# Tuning an antibody Fv against a bacterial mitomycin resistance protein

Target, a bacterial mitomycin resistance protein: MNPAKVDRARLHRLEDLPNIGKACAADLRLIGITTPAQLTGRDPYELYDLLCVATATRQDPCMIDVFVSIVRFMDGGPSQPWWAYTAERKARQAAQRQPSAR

Starting Fv, with heavy (HC) and light (LC) chains each numbered sequentially: VH: EVQLVQSGAEVKKPGESLKISCKGSGYSSIILQLGWVRQMPGKGLEWMGFINLYFGDTNYAPSFQGQVTISADKSISTAYLQWSSLKASDTAMYYCARIEPQPRGLLSLSWGQGTLVTVSS VL: DIQMTQSPSSLSASVGDRVTITCRASQSIDDDLAWYQQKPGKAPKLLIYAADNLESGVPSRFSGSGSGTDFTLTISSLQPEDFATYYCQQSYDDLFTFGQGTKVEIK

Predicted complex (target, then binder):
């Protein structure tokens, strides 16, 4: 759903969440997330890793930003477009890489 | 292909406890979600709820919330349905079902063979 | 909650008849509907998923149609092995509600 249209009092299905259309809801269902309530307290990076395993495919990194957006929303944060989290993801990934002194 | 194998038929008295099982096999990947369906004698299919084997989360249909317990042991790919105190009205066939992702993210069920539970004095 | 109403509850038909079973949802469920066949003493078997997609190994005489609230299962030429009870099921939400079933009996 468009993040601007999300109504926190009316979260009955995954597609009611910000940034979640049919394709992304399908991906969440594939990894066993079928209700919005199941996202509370989850690690969006673990959700991404599970999706890559379940599909045997490295998914688009923007999927992490989508998963961050819905987990934080379910944890009480604001409804925001997924690209609000891109810089945070890239900074985290850069910090996790070890520069090769090898 | 995934196969679901359920525990055998049960004959019980009112007030007794019971735990029936459903074991999934056949995939090397995670069996993510197993659900339970009740069919009372001569009646239709009723969705009871499901469990995510990876996260341990449960979801109950409203009429079954607080009436049964759904649990799992993910180390053996097994889900359980249990009653603390059986009633005669619990007499039914109980099916285990895997919630199957289909193309384009749609869902369907693949079914176990069923477990007949008979509760009578 | 989404309620699924099948019609008819039962019907009698002869081999070779065209049989139509309907399923109505209390709200739009897009195409998130499956059809199951159940024979006495056996587990249900998937026939149709996503309203109109035939499951592998299911005979082509079975077809599904509809979207939104109104769905139809059609058997174009009833065979002896098709005498069974048929259920629709929604997967639009996580309550996976079944219709009450339609029993197809030999006339």
């Amino acid at each position: 759903m468009n993040p601007a249209k999300v109504d926190r009092a009316r979260l009955h299905r995954l597609e009611d969440l910000p940034n979640i259309g049919k394709a992304c809801a399908a991906d969440l269902r594939l990894i066993g997330i079928t209700t919005p309530a199941q996202l509370t307290g989850r690690d969006p990076y673990e959700l991404y890793d599970l999706l890559c395993v379940a599909t045997a495919t490295r998914q688009d990194p923007c999927m992490i930003d989508v998963f961050v957006s819905i987990v934080r929303f379910m944890d009480g944060g604001p409804s925001q477009p997924w690209w609000a989290y891109t810089a945070e993801r890239k900074a985290r990934q850069a910090a996790q890489r070890q520069p090769s002194a090898r | 292909e995934v196969q679901l194998v359920q525990s055998g038929a049960e004959v019980k008295k009112p007030g007794e406890s019971l735990k029936i099982s459903c074991k999934g096999s056949g995939y090397s990947s995670i069996i993510l979600q197993l659900g339970w369906v009740r069919q009372m004698p001569g009646k239709g299919l009723e969705w009871m709820g499901f469990i995510n084997l990876y996260f341990g989360d449960t979801n109950y249909a409203p009429s079954f919330q607080g009436q049964v317990t759904i649990s799992a042991d993910k180390s053996i790919s097994t889900a359980y349905l249990q009653w603390s105190s059986l009633k005669a009205s619990d007499t039914a066939m109980y099916y285990c079902a895997r919630i199957e992702p289909q193309p384009r993210g749609l869902l369907s069920l693949s079914w176990g063979q069923g477990t007949l539970v008979t509760v009578s004095s | 909650d989404i309620q699924m109403t099948q019609s008819p509850s039962s019907l009698s038909a002869s081999v070779g008849d065209r049989v139509t079973i309907t399923c109505r949802a209390s709200q739009s469920i897009d195409d998130d509907l499956a059809w199951y066949q159940q024979k006495p003493g056996k587990a249900p078997k998937l026939l149709i998923y996503a309203a109109d997609n035939l499951e592998s190994g299911v005979p082509s005489r079975f077809s599904g149609s509809g979207s939104g609230t109104d769905f139809t299962l059609t058997i174009s030429s009833l065979q002896p092995e098709d005498f069974a009870t048929y259920y629709c099921q929604q997967s639009y939400d996580d309550l996976f509600t079944f219709g009450q079933g339609t029993k197809v009996e030999i006339k």

All structures and binding outcomes here are computed, and none has been measured.

## Trial 1

HC p.Gly105Asp is predicted to impair binding. It puts a charge in place of a flexible glycine in CDR-H3. Neither version docks convincingly, so contacts cannot explain the result, and the starting design remains the incumbent.

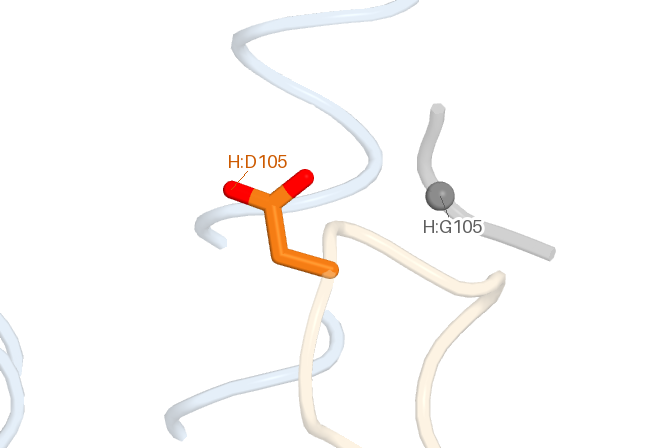
HC p.Gly105Asp, with no target residue near enough to draw; close-ups show old side chains in gray, new ones in orange and target residues in blue. The close-ups each come from a single predicted structure, whose polar contacts are dashed; the text goes by what most predictions agree on, which may be fewer bonds.

## Trial 2

HC p.Leu32Phe comes out behind in the prediction. An aromatic ring replaces a smaller aliphatic side chain in CDR-H1. The binding mode stays uncertain, leaving the cause unknown, and the mutation is dropped.

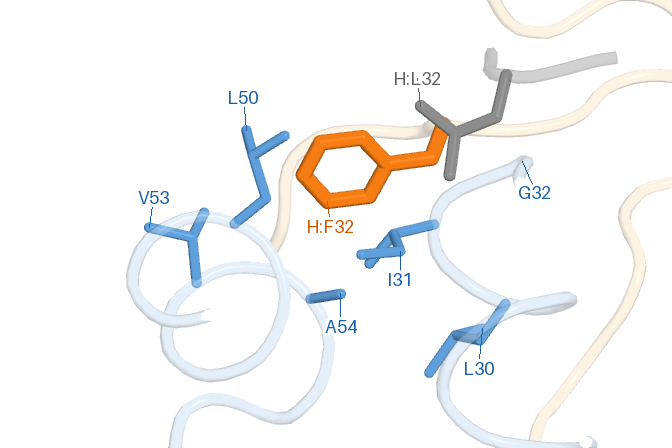
HC p.Leu32Phe near target Ile31, Leu50 and Val53.

## Trial 3

Together, LC p.Asp30Tyr, p.Tyr92Ile and p.Asp94Asn are inferior by the score. They remove a negative charge from each of CDR-L1 and CDR-L3 and an aromatic ring from the latter. There is no dependable pose to interpret, and none is kept.

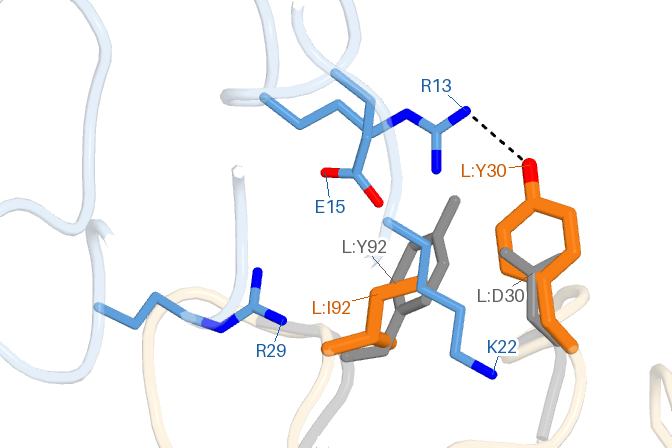
LC p.Asp30Tyr and p.Tyr92Ile with target Arg13, Glu15, Lys22 and Arg29.

## Trial 4

On its own, LC p.Asp94Asn is expected to hurt. Asparagine keeps roughly the same shape without the charge, which suggests that the charge is useful, although no reliable model yet shows a partner. The aspartate stays.

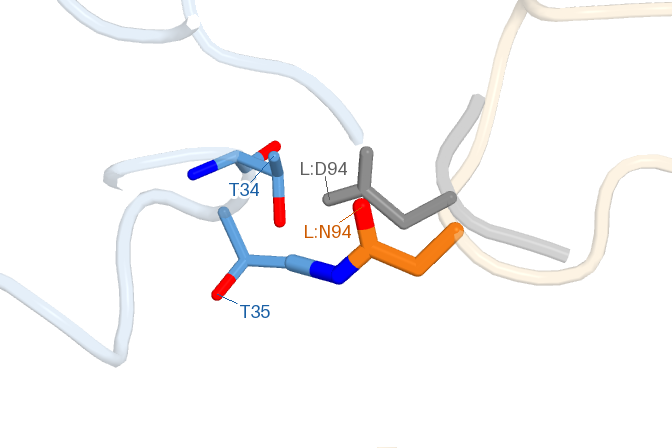
LC p.Asp94Asn near target Thr34 and Thr35.

## Trial 5

HC p.Pro101Lys with LC p.Phe96Tyr is predicted to improve binding, and the pair gives a new incumbent. A credible pose now emerges. In CDR-H3, HC Lys101 forms a salt bridge with target Asp27 and rests against target Leu30, both on one helix. Lysine suits such a site because it carries a positive tip on a hydrocarbon stem. LC Tyr96 makes no lasting target contact, but neither mutation is tested alone, so they share the credit.

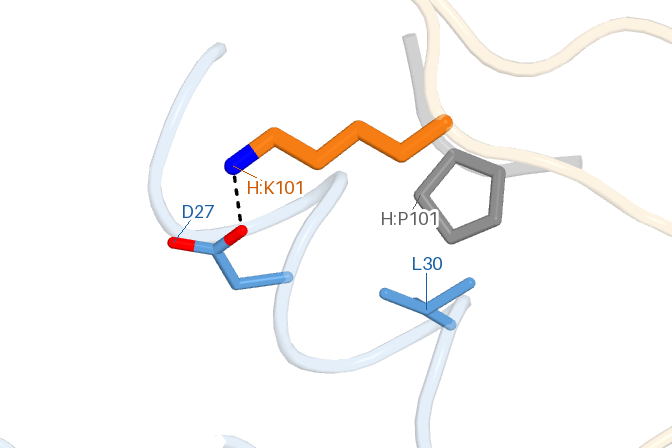
HC p.Pro101Lys with target Asp27 and Leu30.

## Trial 6

HC p.Glu100Trp falls far behind the incumbent in the prediction. The CDR-H3 glutamate only grazes target Leu30, yet with tryptophan the model no longer places the Fv reliably. So small a contact hardly explains the loss; the glutamate may instead support the loop's shape. It is retained.

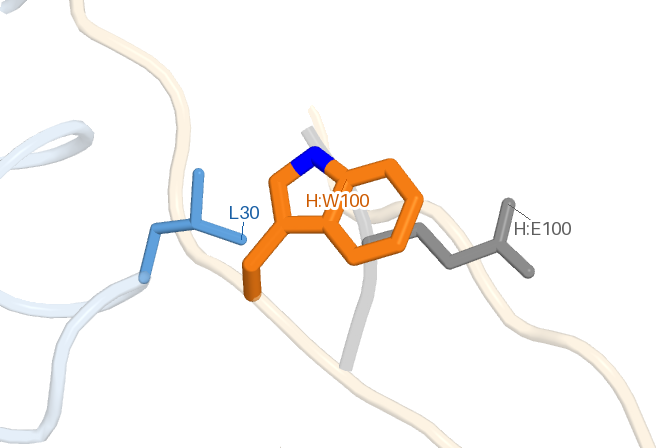
HC p.Glu100Trp beside target Leu30.

## Trial 7

HC p.Leu32Ile is expected to hurt badly. The leucine lies against target Ile31, while the isoleucine variant has no clear docking position. With phenylalanine also unfavorable, this site may prefer leucine's particular shape over hydrophobicity in general. Leucine stays.

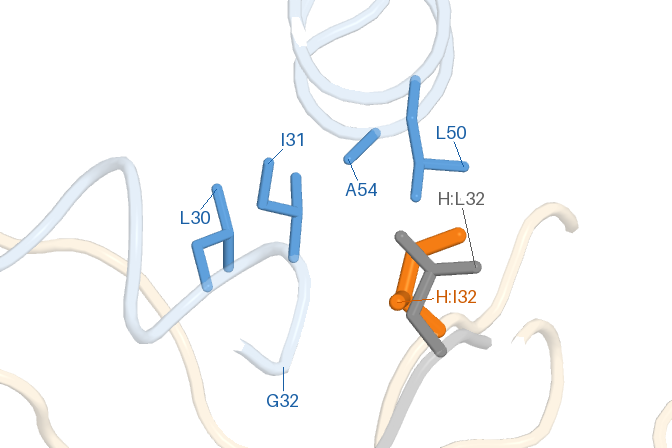
HC p.Leu32Ile among target Leu30, Ile31 and Leu50.

## Trial 8

By the score, HC p.Lys101Arg is inferior. Lysine pairs with target Asp27 and leans on target Leu30. Arginine preserves the charge, but the pose becomes uncertain, perhaps because its broad, flat end fits less well than lysine's compact tip. The incumbent stands.

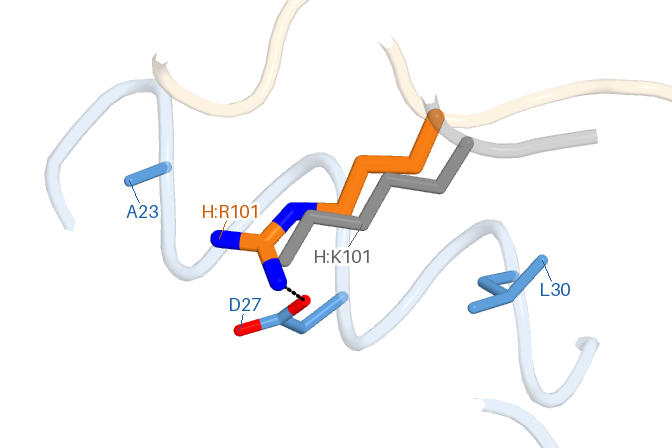
HC p.Lys101Arg with target Ala23, Asp27 and Leu30.

## Trial 9

The combination of HC p.Leu106Tyr, HC p.Leu107Val and LC p.Tyr92Leu is predicted to impair binding severely. In the incumbent, the two CDR-H3 leucines lie against target Lys22 and Arg29, whose long stems offer nonpolar surface. LC Tyr92 rests on and hydrogen-bonds to target Arg13, while its backbone bonds to target Arg29. Changing all three leaves no trustworthy pose and no way to divide the blame. All are discarded.

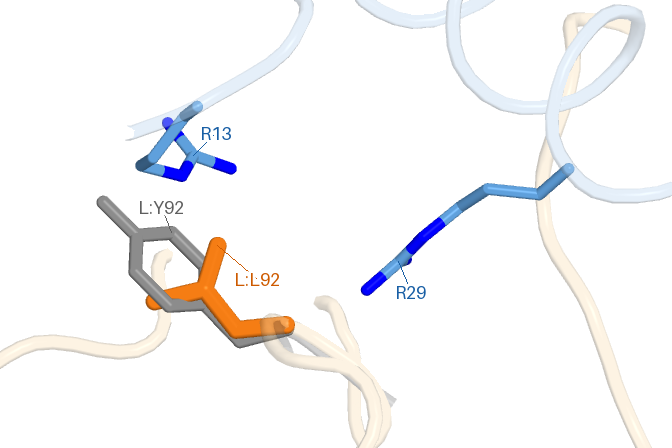
LC p.Tyr92Leu with target Arg13 and Arg29.

## Trial 10

HC p.Ile30Val, p.Gln33Leu and p.Ile99Tyr together come out ahead in the prediction and are carried forward. In CDR-H1, HC Val30 keeps the contact with target Val53. HC Leu33 gives up glutamine's hydrogen bond to the backbone of target Arg29, but extends its packing from target Gly32 to Thr34. In CDR-H3, HC Tyr99 lies against target Arg29, where isoleucine only brushed target Leu30. Aromatic rings often pair well with arginine.

The light chain adjusts too. LC Asp32 gains a salt bridge with target Arg13, LC Tyr92 now bonds to that arginine through its backbone instead of its side chain, and LC Ser91 loses a backbone hydrogen bond to target Arg29. Broader packing and the new charge pair plausibly explain the gain, but no single mutation can claim it.

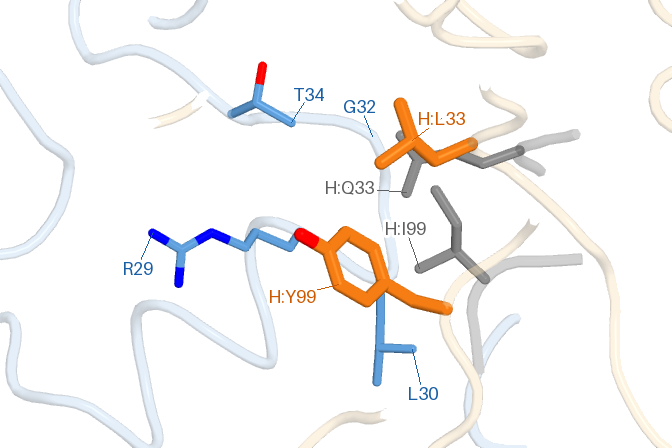
HC p.Gln33Leu and p.Ile99Tyr with target Arg29, Leu30, Gly32 and Thr34.

## Trial 11

HC p.Phe50Tyr plus LC p.Tyr92Ile is far inferior by the score. Several changes look attractive: in CDR-H2, HC Tyr50 packs against target Thr34, which phenylalanine scarcely reached, and hydrogen-bonds to it and to target Gln38. LC Ile92 still touches target Arg13, with its backbone bond moving to target Arg29.

However, HC Leu33 loses target Thr34, and the salt bridge to target Arg13 passes from LC Asp32 to LC Asp30. These rearrangements may cost more than the new bonds supply. Both mutations are dropped.

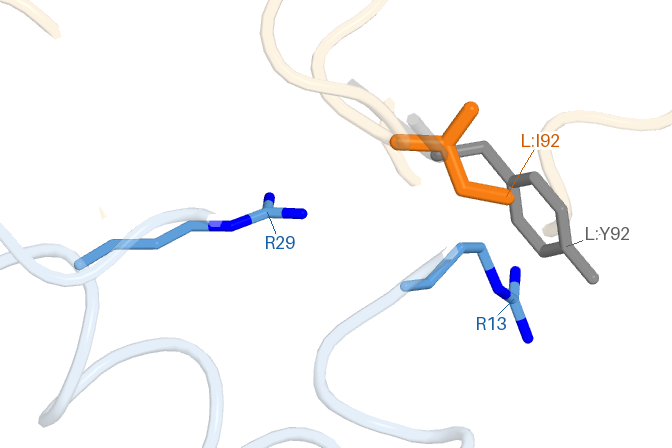
LC p.Tyr92Ile with target Arg13 and Arg29.

## Trial 12

LC p.Tyr96Trp is expected to help, and this variant becomes the incumbent. The CDR-L3 tyrosine only skims target Arg29, and tryptophan has no persistent target contact, so direct contacts do not explain the gain. This part of the loop commonly faces the heavy chain, where a larger ring might steady the binding surface.

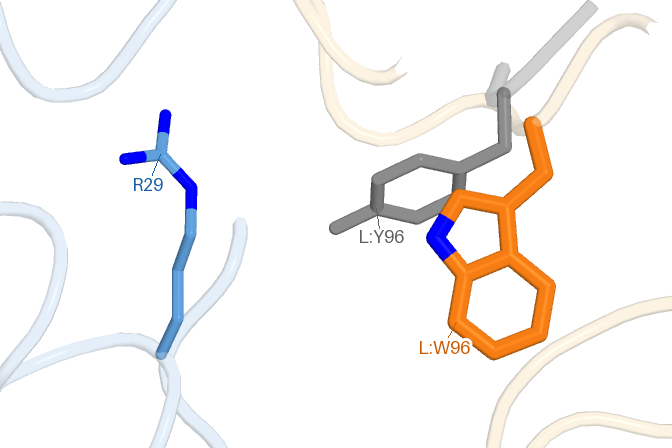
LC p.Tyr96Trp near target Arg29.

## Trial 13

A large predicted impairment follows HC p.Asp57Asn. The CDR-H2 aspartate forms a salt bridge with Arg42 in a target loop. Neutral asparagine cannot do so, and the docking becomes unreliable. Because the two side chains are so similar in size, charge is the likely requirement. Aspartate is kept.

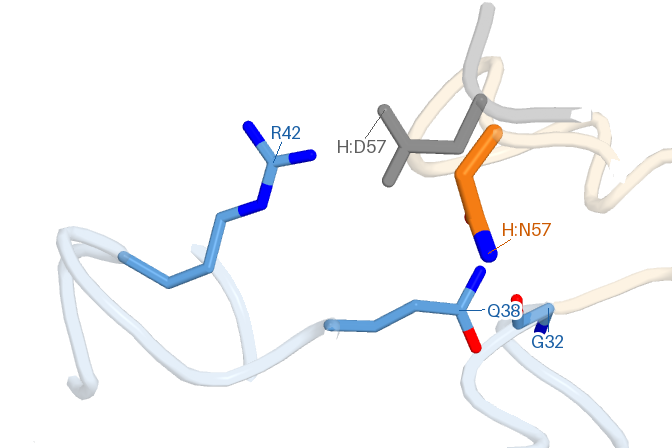
HC p.Asp57Asn with target Gly32, Gln38 and Arg42.

## Trial 14

LC p.Asp31Phe comes out well behind in the prediction. In CDR-L1, the aspartate pairs with target Lys22. Phenylalanine offers that positive charge a bulky, neutral ring instead, and no convincing pose remains. The lost salt bridge is a likely cause, and the incumbent is unchanged.

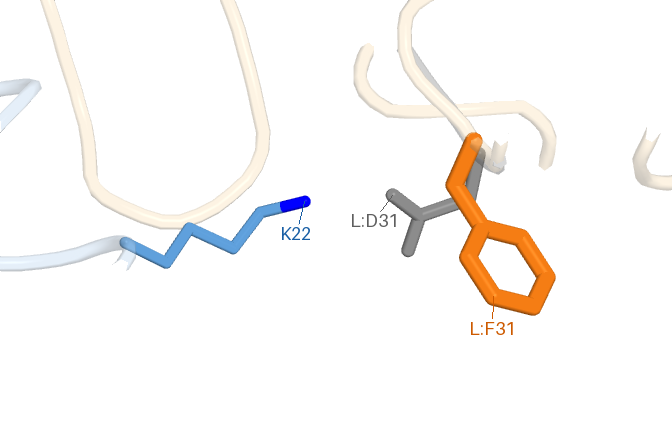
LC p.Asp31Phe beside target Lys22.

## Trial 15

Combining HC p.Glu100Arg with the reversion LC p.Trp96Tyr is expected to hurt greatly. Neither original residue holds a stable target contact, nor does the restored tyrosine. HC Arg100, however, meets target Trp82 as the Fv shifts position. HC Phe50 loses target Thr34, HC Tyr99 loses target Arg29, and the salt bridge from LC Asp94 to that arginine breaks. The reversion undoes a predicted gain, and the charge reversal may add to the damage. Neither is kept.

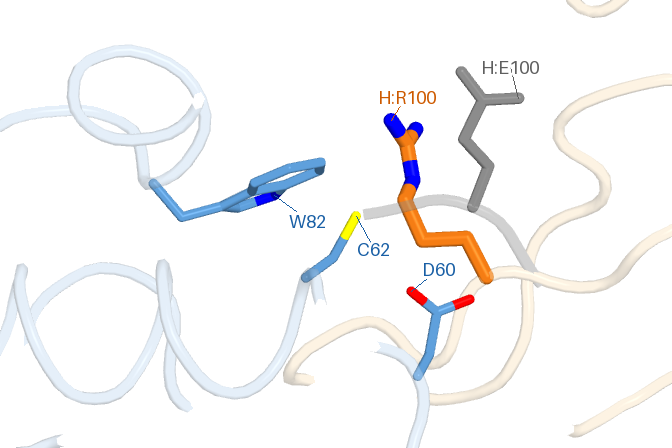
HC p.Glu100Arg with target Asp60, Cys62 and Trp82.

## Trial 16

The prediction puts HC p.Leu33Lys, HC p.Asp57Asn and LC p.Tyr92Arg far behind the incumbent. They introduce a charge where leucine covers target Gly32 and Thr34, remove the partner of target Arg42, and place an arginine where tyrosine rests on target Arg13, inviting repulsion. The model cannot settle on a pose, and the set is discarded. HC p.Asp57Asn alone already carries a large predicted penalty, so the cost of the other two is unknown.

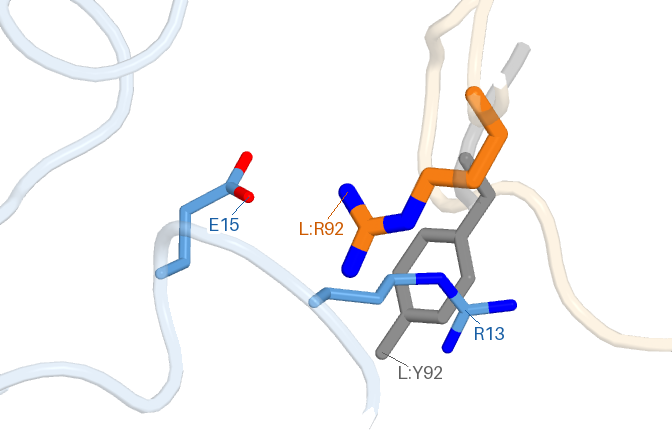
LC p.Tyr92Arg with target Arg13 and Glu15.

## Trial 17

HC p.Leu32Ile with HC p.Thr58Ser is predicted to impair binding. Isoleucine keeps leucine's contacts with target Ile31 and Leu50 and adds target Ala54, while HC position 58 makes no consistent target contact either way. Nearby, HC Asn52 stops packing against target Gly32. Isoleucine's branch near the backbone may disturb the local fit, consistent with trial 7, though serine could contribute. The incumbent holds.

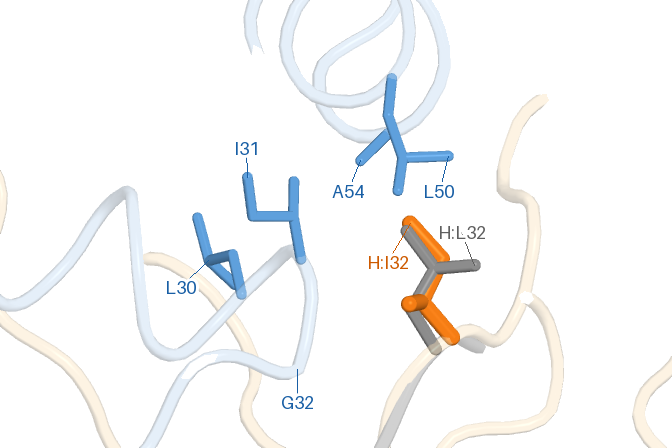
HC p.Leu32Ile with target Ile31, Gly32, Leu50 and Ala54.

## What this target wants from a binder

The best design overall comes from trial 12 and carries HC p.Ile30Val, p.Gln33Leu, p.Ile99Tyr and p.Pro101Lys, plus LC p.Phe96Trp. It is far superior to the start by the score, with moderate confidence in its modelled interface.

Final Fv: VH: EVQLVQSGAEVKKPGESLKISCKGSGYSSVILLLGWVRQMPGKGLEWMGFINLYFGDTNYAPSFQGQVTISADKSISTAYLQWSSLKASDTAMYYCARYEKQPRGLLSLSWGQGTLVTVSS VL: DIQMTQSPSSLSASVGDRVTITCRASQSIDDDLAWYQQKPGKAPKLLIYAADNLESGVPSRFSGSGSGTDFTLTISSLQPEDFATYYCQQSYDDLWTFGQGTKVEIK

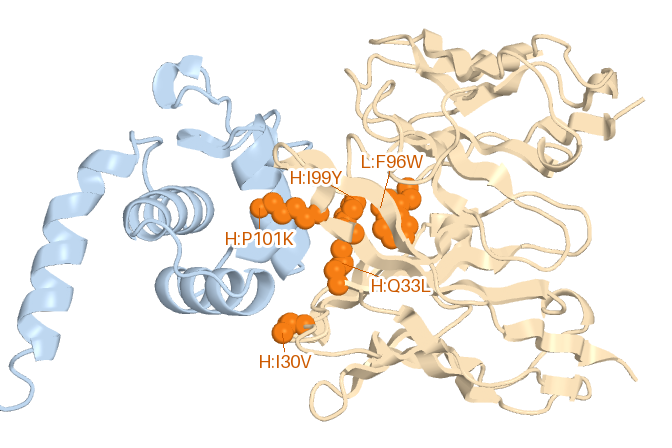
The final complex, with the target in pale blue, the Fv in pale orange and side chains that differ from the start as orange spheres.

The predictions favor matching the target's charges. HC Asp57 meets target Arg42, LC Asp31 meets target Lys22, LC Asp32 meets target Arg13 and Lys22, and LC Asp94 meets target Arg29. Opposite target Asp27, HC position 101 does better with lysine than with arginine.

They also favor well-fitted nonpolar side chains. HC Val30, Leu32, Tyr54 and Phe55 cover a patch that includes target Ile31, Ile33, Leu47, Leu50 and Val53. HC Leu33 and Phe50 rest on the target's Gly32–Thr34 loop, while HC Tyr99, Leu106 and Leu107 line the helix running through target Lys22 to Leu30. LC Tyr92 lies against target Arg13. Hydrogen bonds link HC Asn52 to the backbone of target Ile31 and Gly32, and HC Tyr54 to target Glu46. Several of these positions are never varied, so their preferences rest on the model's contacts alone.

HC Glu100 and LC Trp96 appear worth keeping despite having no stable target contact. The predictions argue against neutralizing the salt-bridging aspartates, replacing HC Leu32 with isoleucine or phenylalanine, and accepting new contacts that displace established ones.